Interviewer: The target is a DUF1659 domain-containing protein from Secundilactobacillus.

Target sequence: MNNLWKKTTLTVILHDEISDKPVKKSYGNVIQGFSTDAVDTFAQGLATLTGLTLDHVEATNVSTMAEI

Starting antibody Fv: VH: QVQLVQSGAEVKKPGASVKVSCKASGYTNTIYFRSWVRQAPGQGIEWMGWIFTPIGLANYAQKVQGRVTMTTDRSTSTAYMDLRSLRSDDTAVYYCARSGFVDDGKNIFLDPLAVWGQGTTVTVSS VL: DVVMTQSPLSLPVTLGQPASISCRSSQSLLSSNGHNELNWFQQRPGQSPRRLIYKAPNRASGVPDRFSGSGSGTDFTLKISRVEAEDVGFYYCMQSDIDTYTFGGGTKVEIK

In silico complex, binder last:
């Protein structure tokens, strides 16, 4: 049985300092083997443009476990 | 001097798929978006989604969510928009356009739809 | 969702005279950074759209200074100080949230 990558989703966790509430934004279609520097660029850009504080980013990988 | 060149016109039947390409040439800064919009004959402009090209991260308009996939090939600086389960009301000119993050040394800000491709006519008819 | 409303739908103009196009947003477009996330595009007959104004009132590079954007929050205006024959076509406003873009319905500019 092999682990076959299917998809990656990134969830950017932000904080709204005014309301003191978390804000989550999820983005799919992320390539396998993505650059963490590029993720950081995107997340920092998102935080700056929304006026929210960046907390962290979560990557969710889905794989199919199947016989070859 | 960024230029965006799109693939040629397509004629499709309902239920088929179409994949439009958008190749960037010139200055190819890796921190930017490729957006897709469409314009049906005699109609206004409708945004379909964008892809953040360095890592393929995408966000789609609600109206086309589930039928569209946007991808990128970084080695050729080419973005793709694949629209499935075509209907006659998908007949339109499809445009790609470039957005980016601009860092002026103090702030990062969005530079939306600064450069546009020439358009790709997709005709869906039975 | 943000609704963008343009008026008028059709704008017949006289060469050499000023023209004005209105765009209203259902929500304030003033970002926390103090920028208005409102942009203007021109589409000449048979051509791709091109950007005129970004994050109003900023004029895009290469755009003649007869084009200007004004307004803030929910109400925005594109002005052409002296209409030229090449200004015929459609004009669209667009809000730009990083997640989504929304275009107005368009305004057709034509010579009387």
């Amino acid at each position: 049985m092999n682990n076959l990558w299917k998809k990656t989703t990134l969830t950017v966790i932000l904080h709204d300092e005014i309301s003191d509430k978390p804000v989550k934004k999820s983005y799919g279609n992320v390539i396998q083997g993505f650059s963490t520097d590029a993720v950081d660029t995107f997340a920092q850009g998102l935080a700056t443009l929304t006026g929210l504080t960046l907390d962290h980013v979560e990557a969710t990988n889905v794989s199919t476990m199947a016989e070859i | 001097q960024v230029q965006l060149v799109q693939s040629g016109a397509e004629v499709k039947k309902p239920g088929a798929s179409v994949k439009v390409s958008c190749k960037a040439s010139g200055y190819t800064n890796t921190i930017y978006f490729r957006s897709w919009v469409r314009q049906a004959p005699g109609q206004g402009i409708e945004w379909m989604g964008w892809i953040f090209t360095p890592i393929g991260l995408a966000n789609y308009a609600q109206k086309v969510q589930g039928r569209v996939t946007m991808t990128t090939d970084r080695s050729t600086s080419t973005a793709y928009m694949d629209l499935r389960s075509l209907r006659s009301d998908d007949t339109a000119v499809y445009y790609c356009a470039r957005s980016g993050f601009v860092d002026d040394g103090k702030n990062i800000f969005l530079d939306p739809l600064a450069v546009w491709g020439q358009g790709t006519t997709v005709t869906v008819s039975s | 969702d943000v609704v963008m409303t343009q008026s008028p739908l059709s704008l017949p103009v006289t060469l050499g005279q000023p023209a004005s196009i209105s765009c209203r947003s259902s929500q304030s477009l003033l970002s926390s950074n103090g920028h208005n996330e409102l942009n203007w595009f021109q589409q000449r007959p048979g051509q791709s759209p091109r950007r005129l104004i970004y994050k109003a009132p900023n004029r895009a590079s290469g755009v003649p200074d007869r084009f200007s954007g004004s307004g803030s929050g929910t109400d925005f205006t594109l002005k052409i100080s002296r209409v030229e024959a090449e200004d015929v076509g459609f004009y669209y406003c667009m809000q730009s949230d990083i997640d989504t873009y929304t275009f107005g319905g368009g305004t057709k500019v034509e010579i009387k």

Designer: Every structure and binding effect here is a computational prediction, with no experimental measurement behind it.

Interviewer: H: and L: mark the antibody's heavy and light chains, target residues have no prefix, and each chain is numbered sequentially. In round 1, how do H:I55V and L:D99W affect binding?

Designer: Predicted binding drops sharply, and the variant cannot be placed reliably. H:I55, in CDR-H2, rests against F34 and V39 and makes a backbone hydrogen bond with I31. L:D99, in CDR-L3, forms a salt bridge with K25 and a hydrogen bond to Y27. Valine shortens a hydrophobic anchor and tryptophan removes a charge, so either could be responsible.

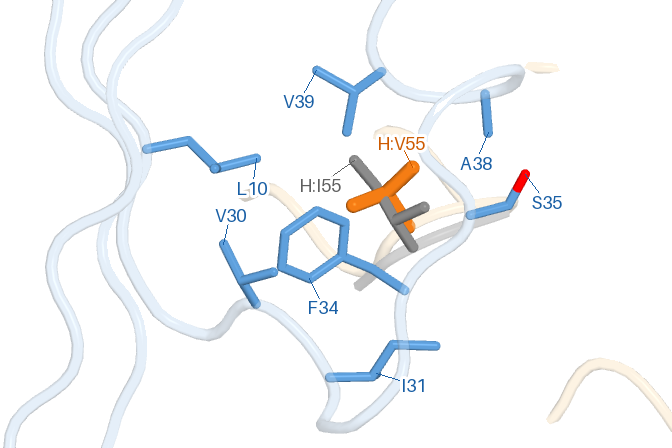
H:I55V near target I31, F34 and V39, with the old side chain gray, the new one orange and target residues blue. Only one of the repeated predictions is pictured each time, with dashes for its possible hydrogen bonds; the text follows the consensus of the predictions, so the two can differ.

Interviewer: Round 2 tries H:G56A and H:N59I, both in CDR-H2. Do they do anything to binding?

Designer: Yes, they are predicted to weaken it greatly, leaving no dependable pose. H:G56 hydrogen-bonds to N29 through its backbone, while H:N59 has no stable contact. Glycine permits backbone angles that alanine resists, so the loop may be distorted, though the isoleucine could also contribute.

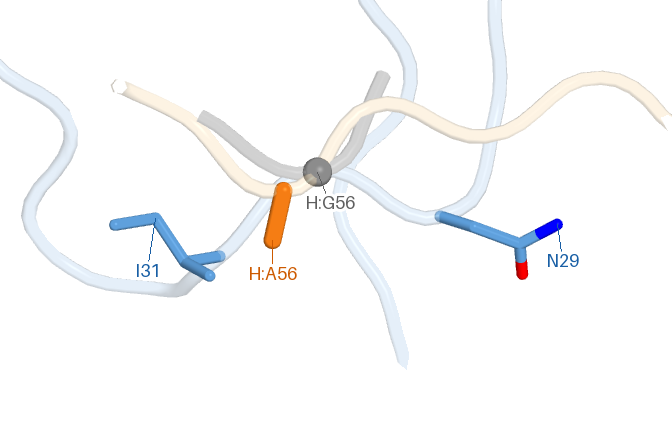
H:G56A beside target N29 and I31.

Interviewer: Is round 3, H:I31V with H:F52I, an upgrade or a downgrade?

Designer: A large predicted downgrade, again without a trustworthy pose. H:I31 in CDR-H1 leans on T41, and H:F52 in CDR-H2 on F42, both on the target's helix. The replacements are hydrophobic but smaller, and may leave that surface poorly covered.

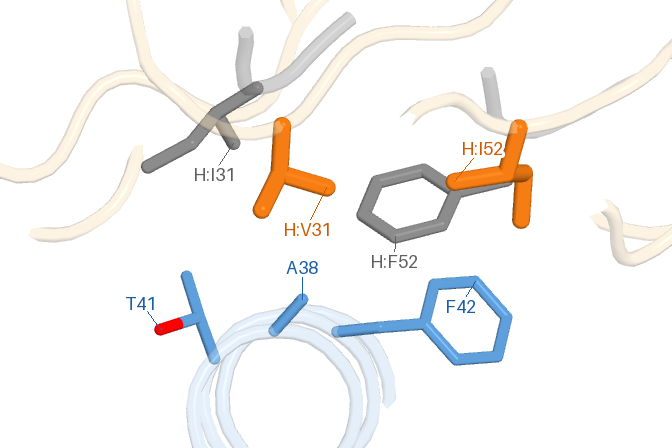
H:I31V and H:F52I with target A38, T41 and F42.

Interviewer: Is round 4's combination, H:L57T and L:I98Y, worth pursuing?

Designer: No, it is expected to bind worse, and its placement is uncertain. H:L57 in CDR-H2 nestles among Y27, V30 and F42, a greasy patch that probably suits a short, polar threonine poorly. L:I98 in CDR-L3 meets L46 and L49, where tyrosine adds bulk and a hydroxyl. Their effects cannot be separated.

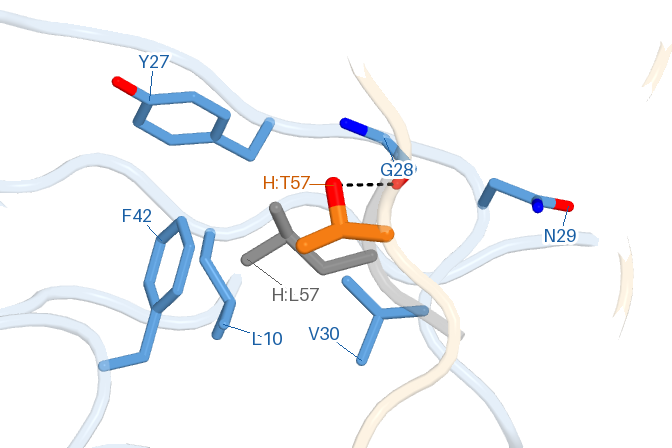
H:L57T among target Y27, V30 and F42.

Interviewer: What is the impact of H:F33V and H:W50Y in round 5?

Designer: Computed binding falls steeply, and no convincing complex emerges. H:F33 in CDR-H1 and H:W50 in CDR-H2 both press against F42, with the tryptophan also reaching Y27. Shrinking both plausibly undoes the aromatic enclosure around F42. The starting antibody remains the working design.

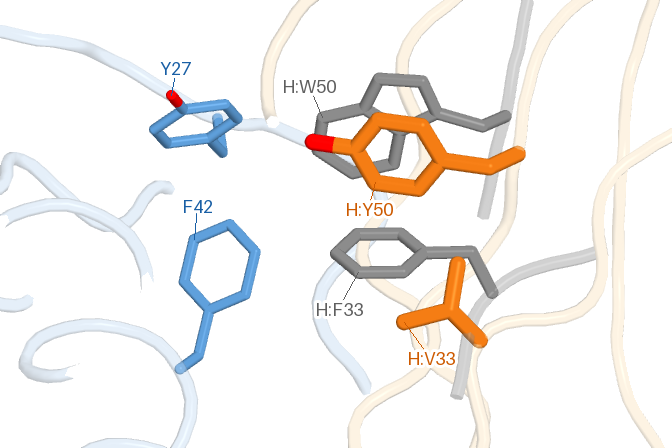
H:W50Y and H:F33V with target Y27 and F42.

Interviewer: Does H:L57M change anything in round 6?

Designer: Yes, it strengthens predicted binding and enters the working design. Methionine keeps leucine's contacts with Y27, V30 and F42 and extends to L10 on a target strand. Its longer, flexible, nonpolar chain seems to fit this patch better. Elsewhere, L:D99 settles against Y27, while H:I55 loses V39.

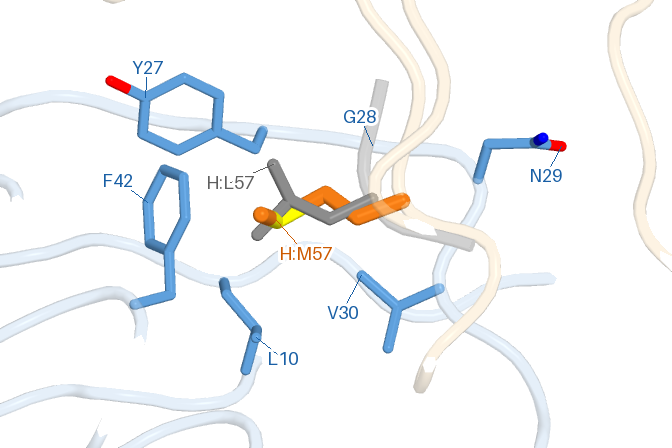
H:L57M among target L10, Y27, V30 and F42.

Interviewer: Round 7 brings H:A58V in CDR-H2 and H:D103R in CDR-H3. Upgrade or downgrade?

Designer: A predicted upgrade, and both carry forward. Valine preserves alanine's backbone hydrogen bond with G28 and adds packing against N29. Arginine grazes T41 and Q44, where aspartate had no lasting contact. H:I108 also gains T41 and Q44, and H:F109 gains T48, although framework residue H:M70 loses its hydrogen bond to N29. Broader coverage of the helix may help, but neither mutation can take sole credit.

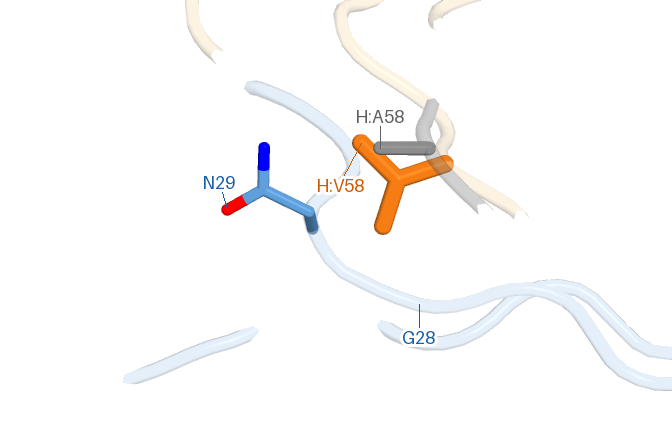
H:A58V beside target G28 and N29.

Interviewer: Is L:S31Q, in CDR-L1, worth pursuing in round 8?

Designer: Not for binding, which is predicted to stay about level, so serine stays. It skims L49 near the helix's end, and glutamine skims both L49 and T50. Such glancing contact probably buries too little to matter.

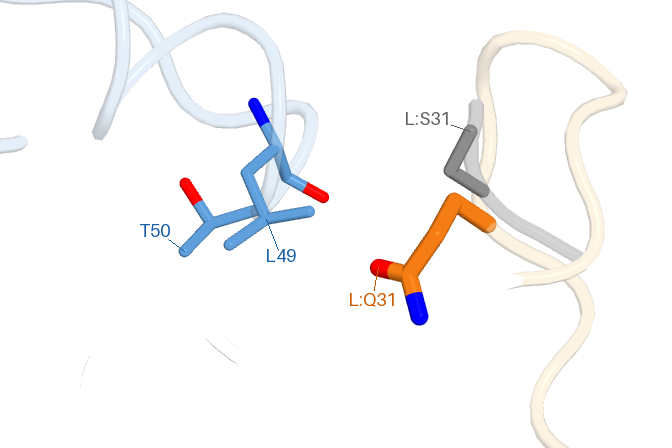
L:S31Q near target L49 and T50.

Interviewer: How do L:D97F and L:I98F, both in CDR-L3, affect binding in round 9?

Designer: Modelled binding is essentially unaffected, and neither is kept. L:F97 only brushes L49, as aspartate did, along with T50. L:F98 retains L46 but trades isoleucine's F42 and L49 for K25 and T50, while H:F109 loses T48. The rings seem to rearrange contacts without a net gain.

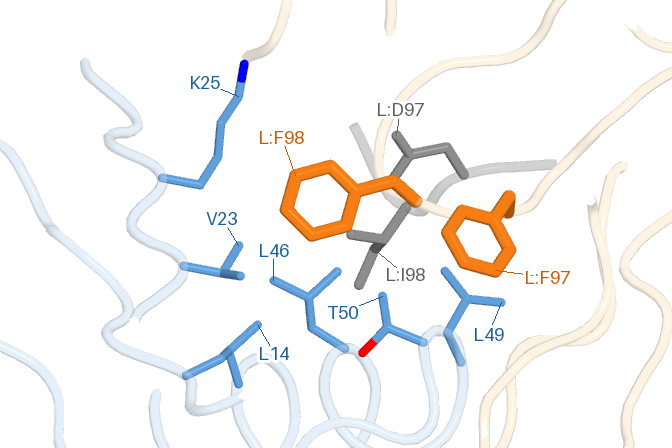
L:I98F and L:D97F near target K25, L46, L49 and T50, with the old binder laid onto the new pose.

Interviewer: Does round 10's H:F52L make any difference?

Designer: Yes, it weakens predicted binding, so phenylalanine stays. In the working design the ring spans A38 and F42, whereas leucine reaches only F42. H:I31 and H:I55 pick up A38, and H:I55 exchanges F34 for V39, apparently without compensating. With no other mutation involved, this suggests that hydrophobicity alone is insufficient here and the ring's shape matters.

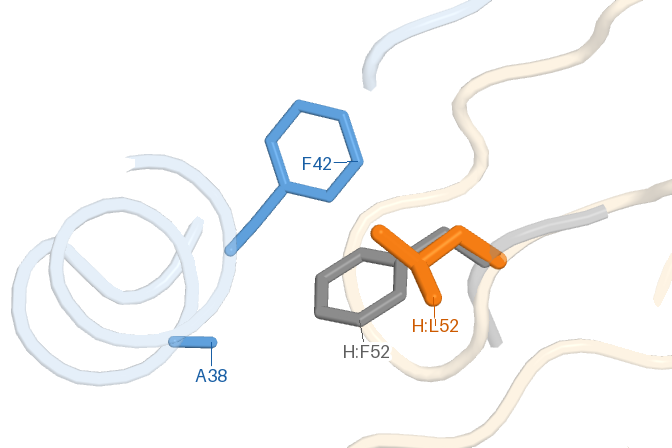
H:F52L with target A38 and F42.

Interviewer: Is L:I98L an upgrade or a downgrade in round 11?

Designer: Neither; it is a sideways move in the predictions and is not adopted. Isoleucine touches F42, L46 and L49, leucine keeps only L49, and L:D99 loses its packing against Y27. Shedding these at little cost suggests that L:I98 contributes less than its contacts imply.

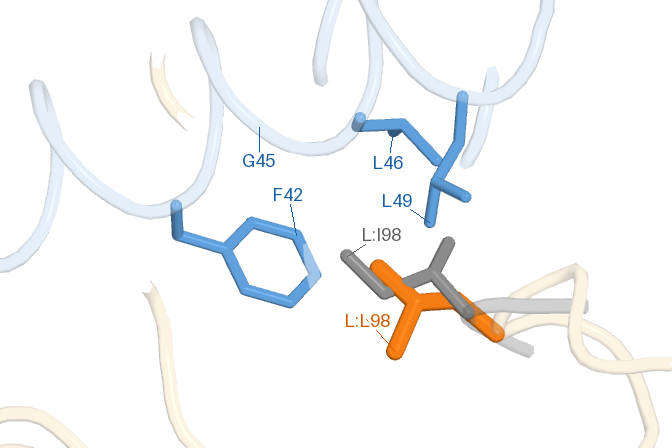
L:I98L near target F42, L46 and L49.

Interviewer: Round 12 pairs H:F52A with H:N107Q in CDR-H3. Worth pursuing?

Designer: No, it is computed to bind worse. Alanine gives up A38 and F42, and glutamine loses asparagine's faint touch on T48. H:I55 regains V39, but H:F101 comes off T41, H:F109 off T48 and L:I98 off F42. The missing ring is the likelier cause, given round 10.

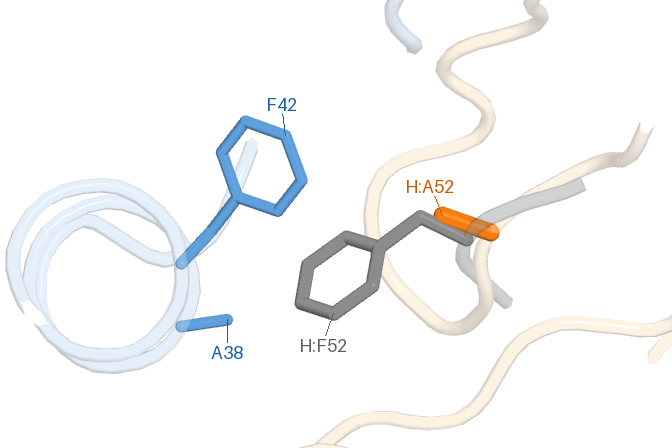
H:F52A with target A38 and F42.

Interviewer: What does L:S32T, in CDR-L1, do to binding strength in round 13?

Designer: Very little, by prediction, and the working design is unchanged. Serine lightly touches T50 and G51, while threonine sits more firmly against G51 alone. An extra methyl group just past the helix probably buries little surface.

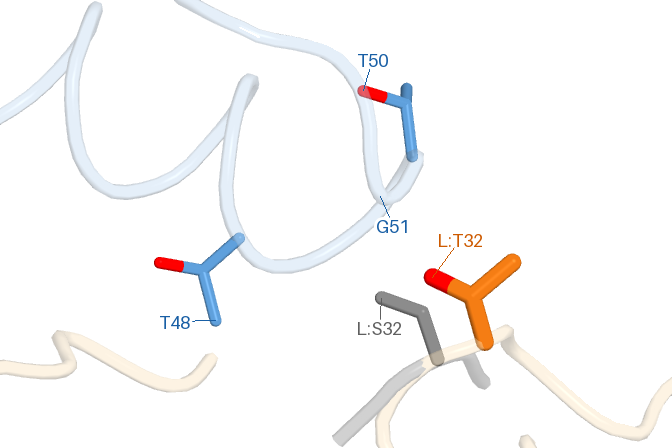
L:S32T near target T48, T50 and G51.

Interviewer: Do H:F52T and L:D99N have an effect in round 14?

Designer: Yes, they weaken predicted binding severely. Threonine holds neither A38 nor F42. Asparagine keeps the hydrogen bond to Y27 but loses the packing there and, being uncharged, the K25 salt bridge. Neighbors shift too: H:I31 gains F42 and H:I55 trades F34 for A38 and V39, while H:M57 loses V30 and H:F109 loses T48. The drop exceeds round 12's, hinting that the charge matters, though it is not tested alone.

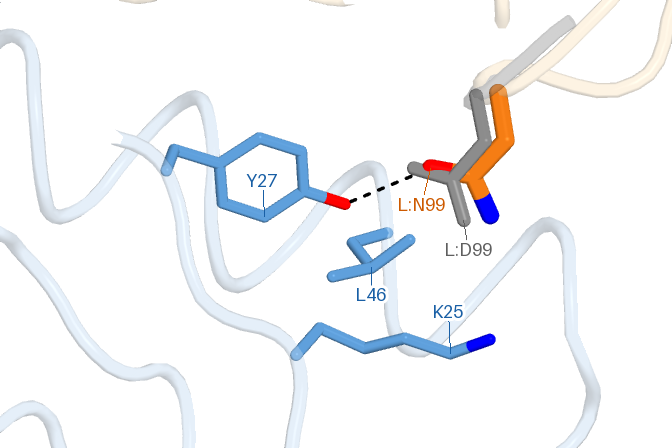
L:D99N with target K25, Y27 and L46.

Interviewer: Round 15 has H:F52W and, in CDR-L1, L:N33T. Upgrade or downgrade?

Designer: A predicted downgrade. Tryptophan keeps F42 but touches T41 in place of A38, while threonine grazes T48 just as asparagine does. H:F109 loses T48, and L:D99 stops packing against Y27. The light-chain mutation may contribute, but every replacement for H:F52 with a reliable pose loses A38, suggesting that phenylalanine fits particularly well.

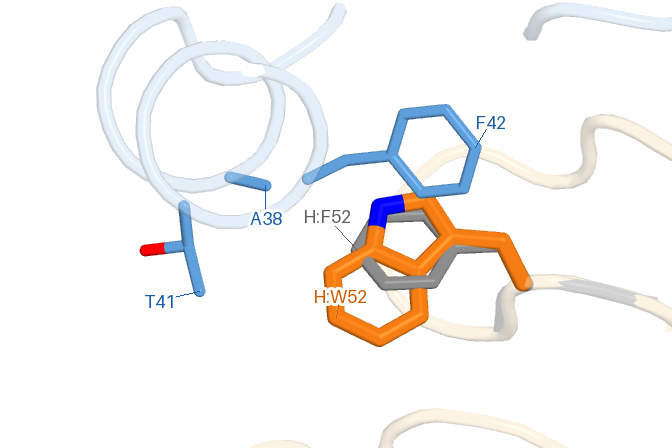
H:F52W with target A38, T41 and F42.

Interviewer: Is round 16's variant, L:D97A with L:I98G, worth pursuing?

Designer: Yes, it is predicted to bind better, and both join the working design. Alanine brushes L49, like aspartate, and also T50. Glycine gives up isoleucine's packing on F42, L46 and L49, merely skimming L46, L49 and T50. The gains appear in CDR-H3: H:F101 meets L49, and H:R103 forms a salt bridge with D40 and a hydrogen bond to T41, though H:F109 loses T48. A trimmer, more flexible CDR-L3 may let the helix seat better against the heavy chain, but the mutations' shares are unknown.

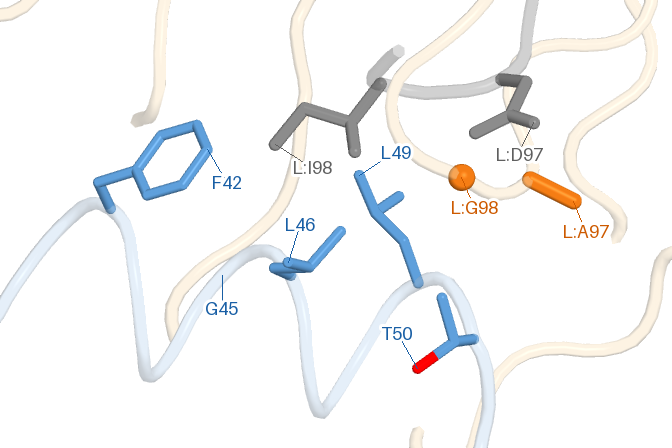
L:I98G and L:D97A near target F42, L46, L49 and T50.

Interviewer: What is the impact of H:I31V and H:N59P in round 17?

Designer: Expected binding decreases, so both are dropped. Valine still contacts T41, and proline rests on Y27 as asparagine now does. Only H:V58's packing against N29 disappears, so the contacts explain little. Proline might strain the backbone beside the G28 hydrogen bond, or valine might cover T41 less well.

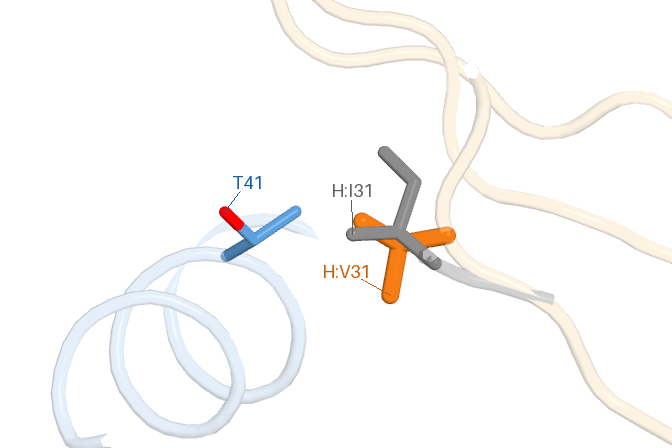
H:I31V beside target T41.

Interviewer: Do L:S31R and L:S32M do anything in round 18?

Designer: Not really; they are neutral in the predictions and are not kept. Arginine maintains the packing that L:S31 now has on L49, adds T50 and hydrogen-bonds to L49's backbone. With methionine, L:S32's backbone hydrogen bond to T48 disappears, and L:N33 also comes away from T48. The gains and losses may cancel.

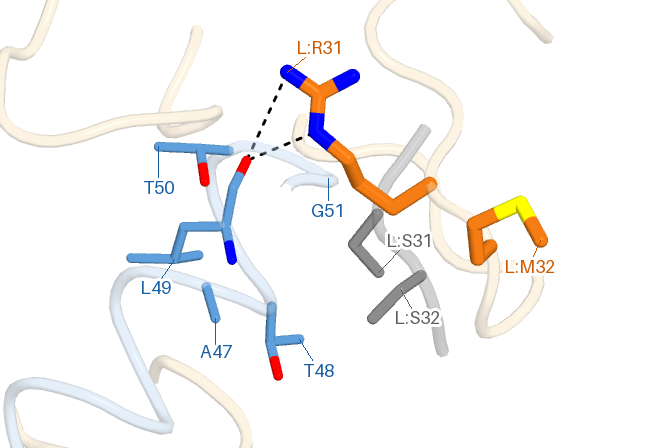
L:S31R and L:S32M near target T48, L49, T50 and G51.

Interviewer: Which design is best overall?

Designer: The one from round 16, carrying H:L57M, H:A58V, H:D103R, L:D97A and L:I98G. It is predicted to bind far better than the start, with a confidently modelled interface.

Its sequence: VH: QVQLVQSGAEVKKPGASVKVSCKASGYTNTIYFRSWVRQAPGQGIEWMGWIFTPIGMVNYAQKVQGRVTMTTDRSTSTAYMDLRSLRSDDTAVYYCARSGFVRDGKNIFLDPLAVWGQGTTVTVSS VL: DVVMTQSPLSLPVTLGQPASISCRSSQSLLSSNGHNELNWFQQRPGQSPRRLIYKAPNRASGVPDRFSGSGSGTDFTLKISRVEAEDVGFYYCMQSAGDTYTFGGGTKVEIK

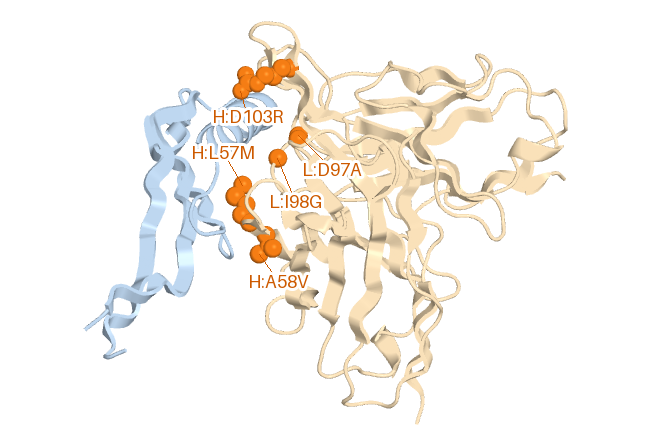
The whole final complex, with the target pale blue, the binder pale orange and side chains that differ from the start as orange spheres.

Interviewer: What does this target want from a binder?

Designer: The predictions favor a hydrophobic enclosure around F42, built from the aromatic H:F33, H:W50, H:F52 and H:F101 together with H:M57. The clearest preferences come from single mutations: phenylalanine over leucine at H:52, spanning A38 and F42, and methionine over leucine at H:57, beside Y27 and F42.

They also favor a CDR-H2 backbone that hydrogen-bonds to the target loop, through H:I55 to I31, H:G56 to N29 and H:V58 to G28. Nonpolar H:I31, H:I108 and H:L110 cover the helix from T41 to L49. Complementary charges flank this core, with acidic L:D99 facing K25 and basic H:R103 facing D40, although those positions change only alongside others.

In the light chain, the small pair at L:97 and L:98 fares best, and larger side chains at L:31 and L:32 bring no predicted gain. The models argue against replacing H:F52 and, less certainly because the mutations come in pairs, against shrinking the other hydrophobic anchors, constraining the CDR-H2 backbone or removing the charge at L:D99.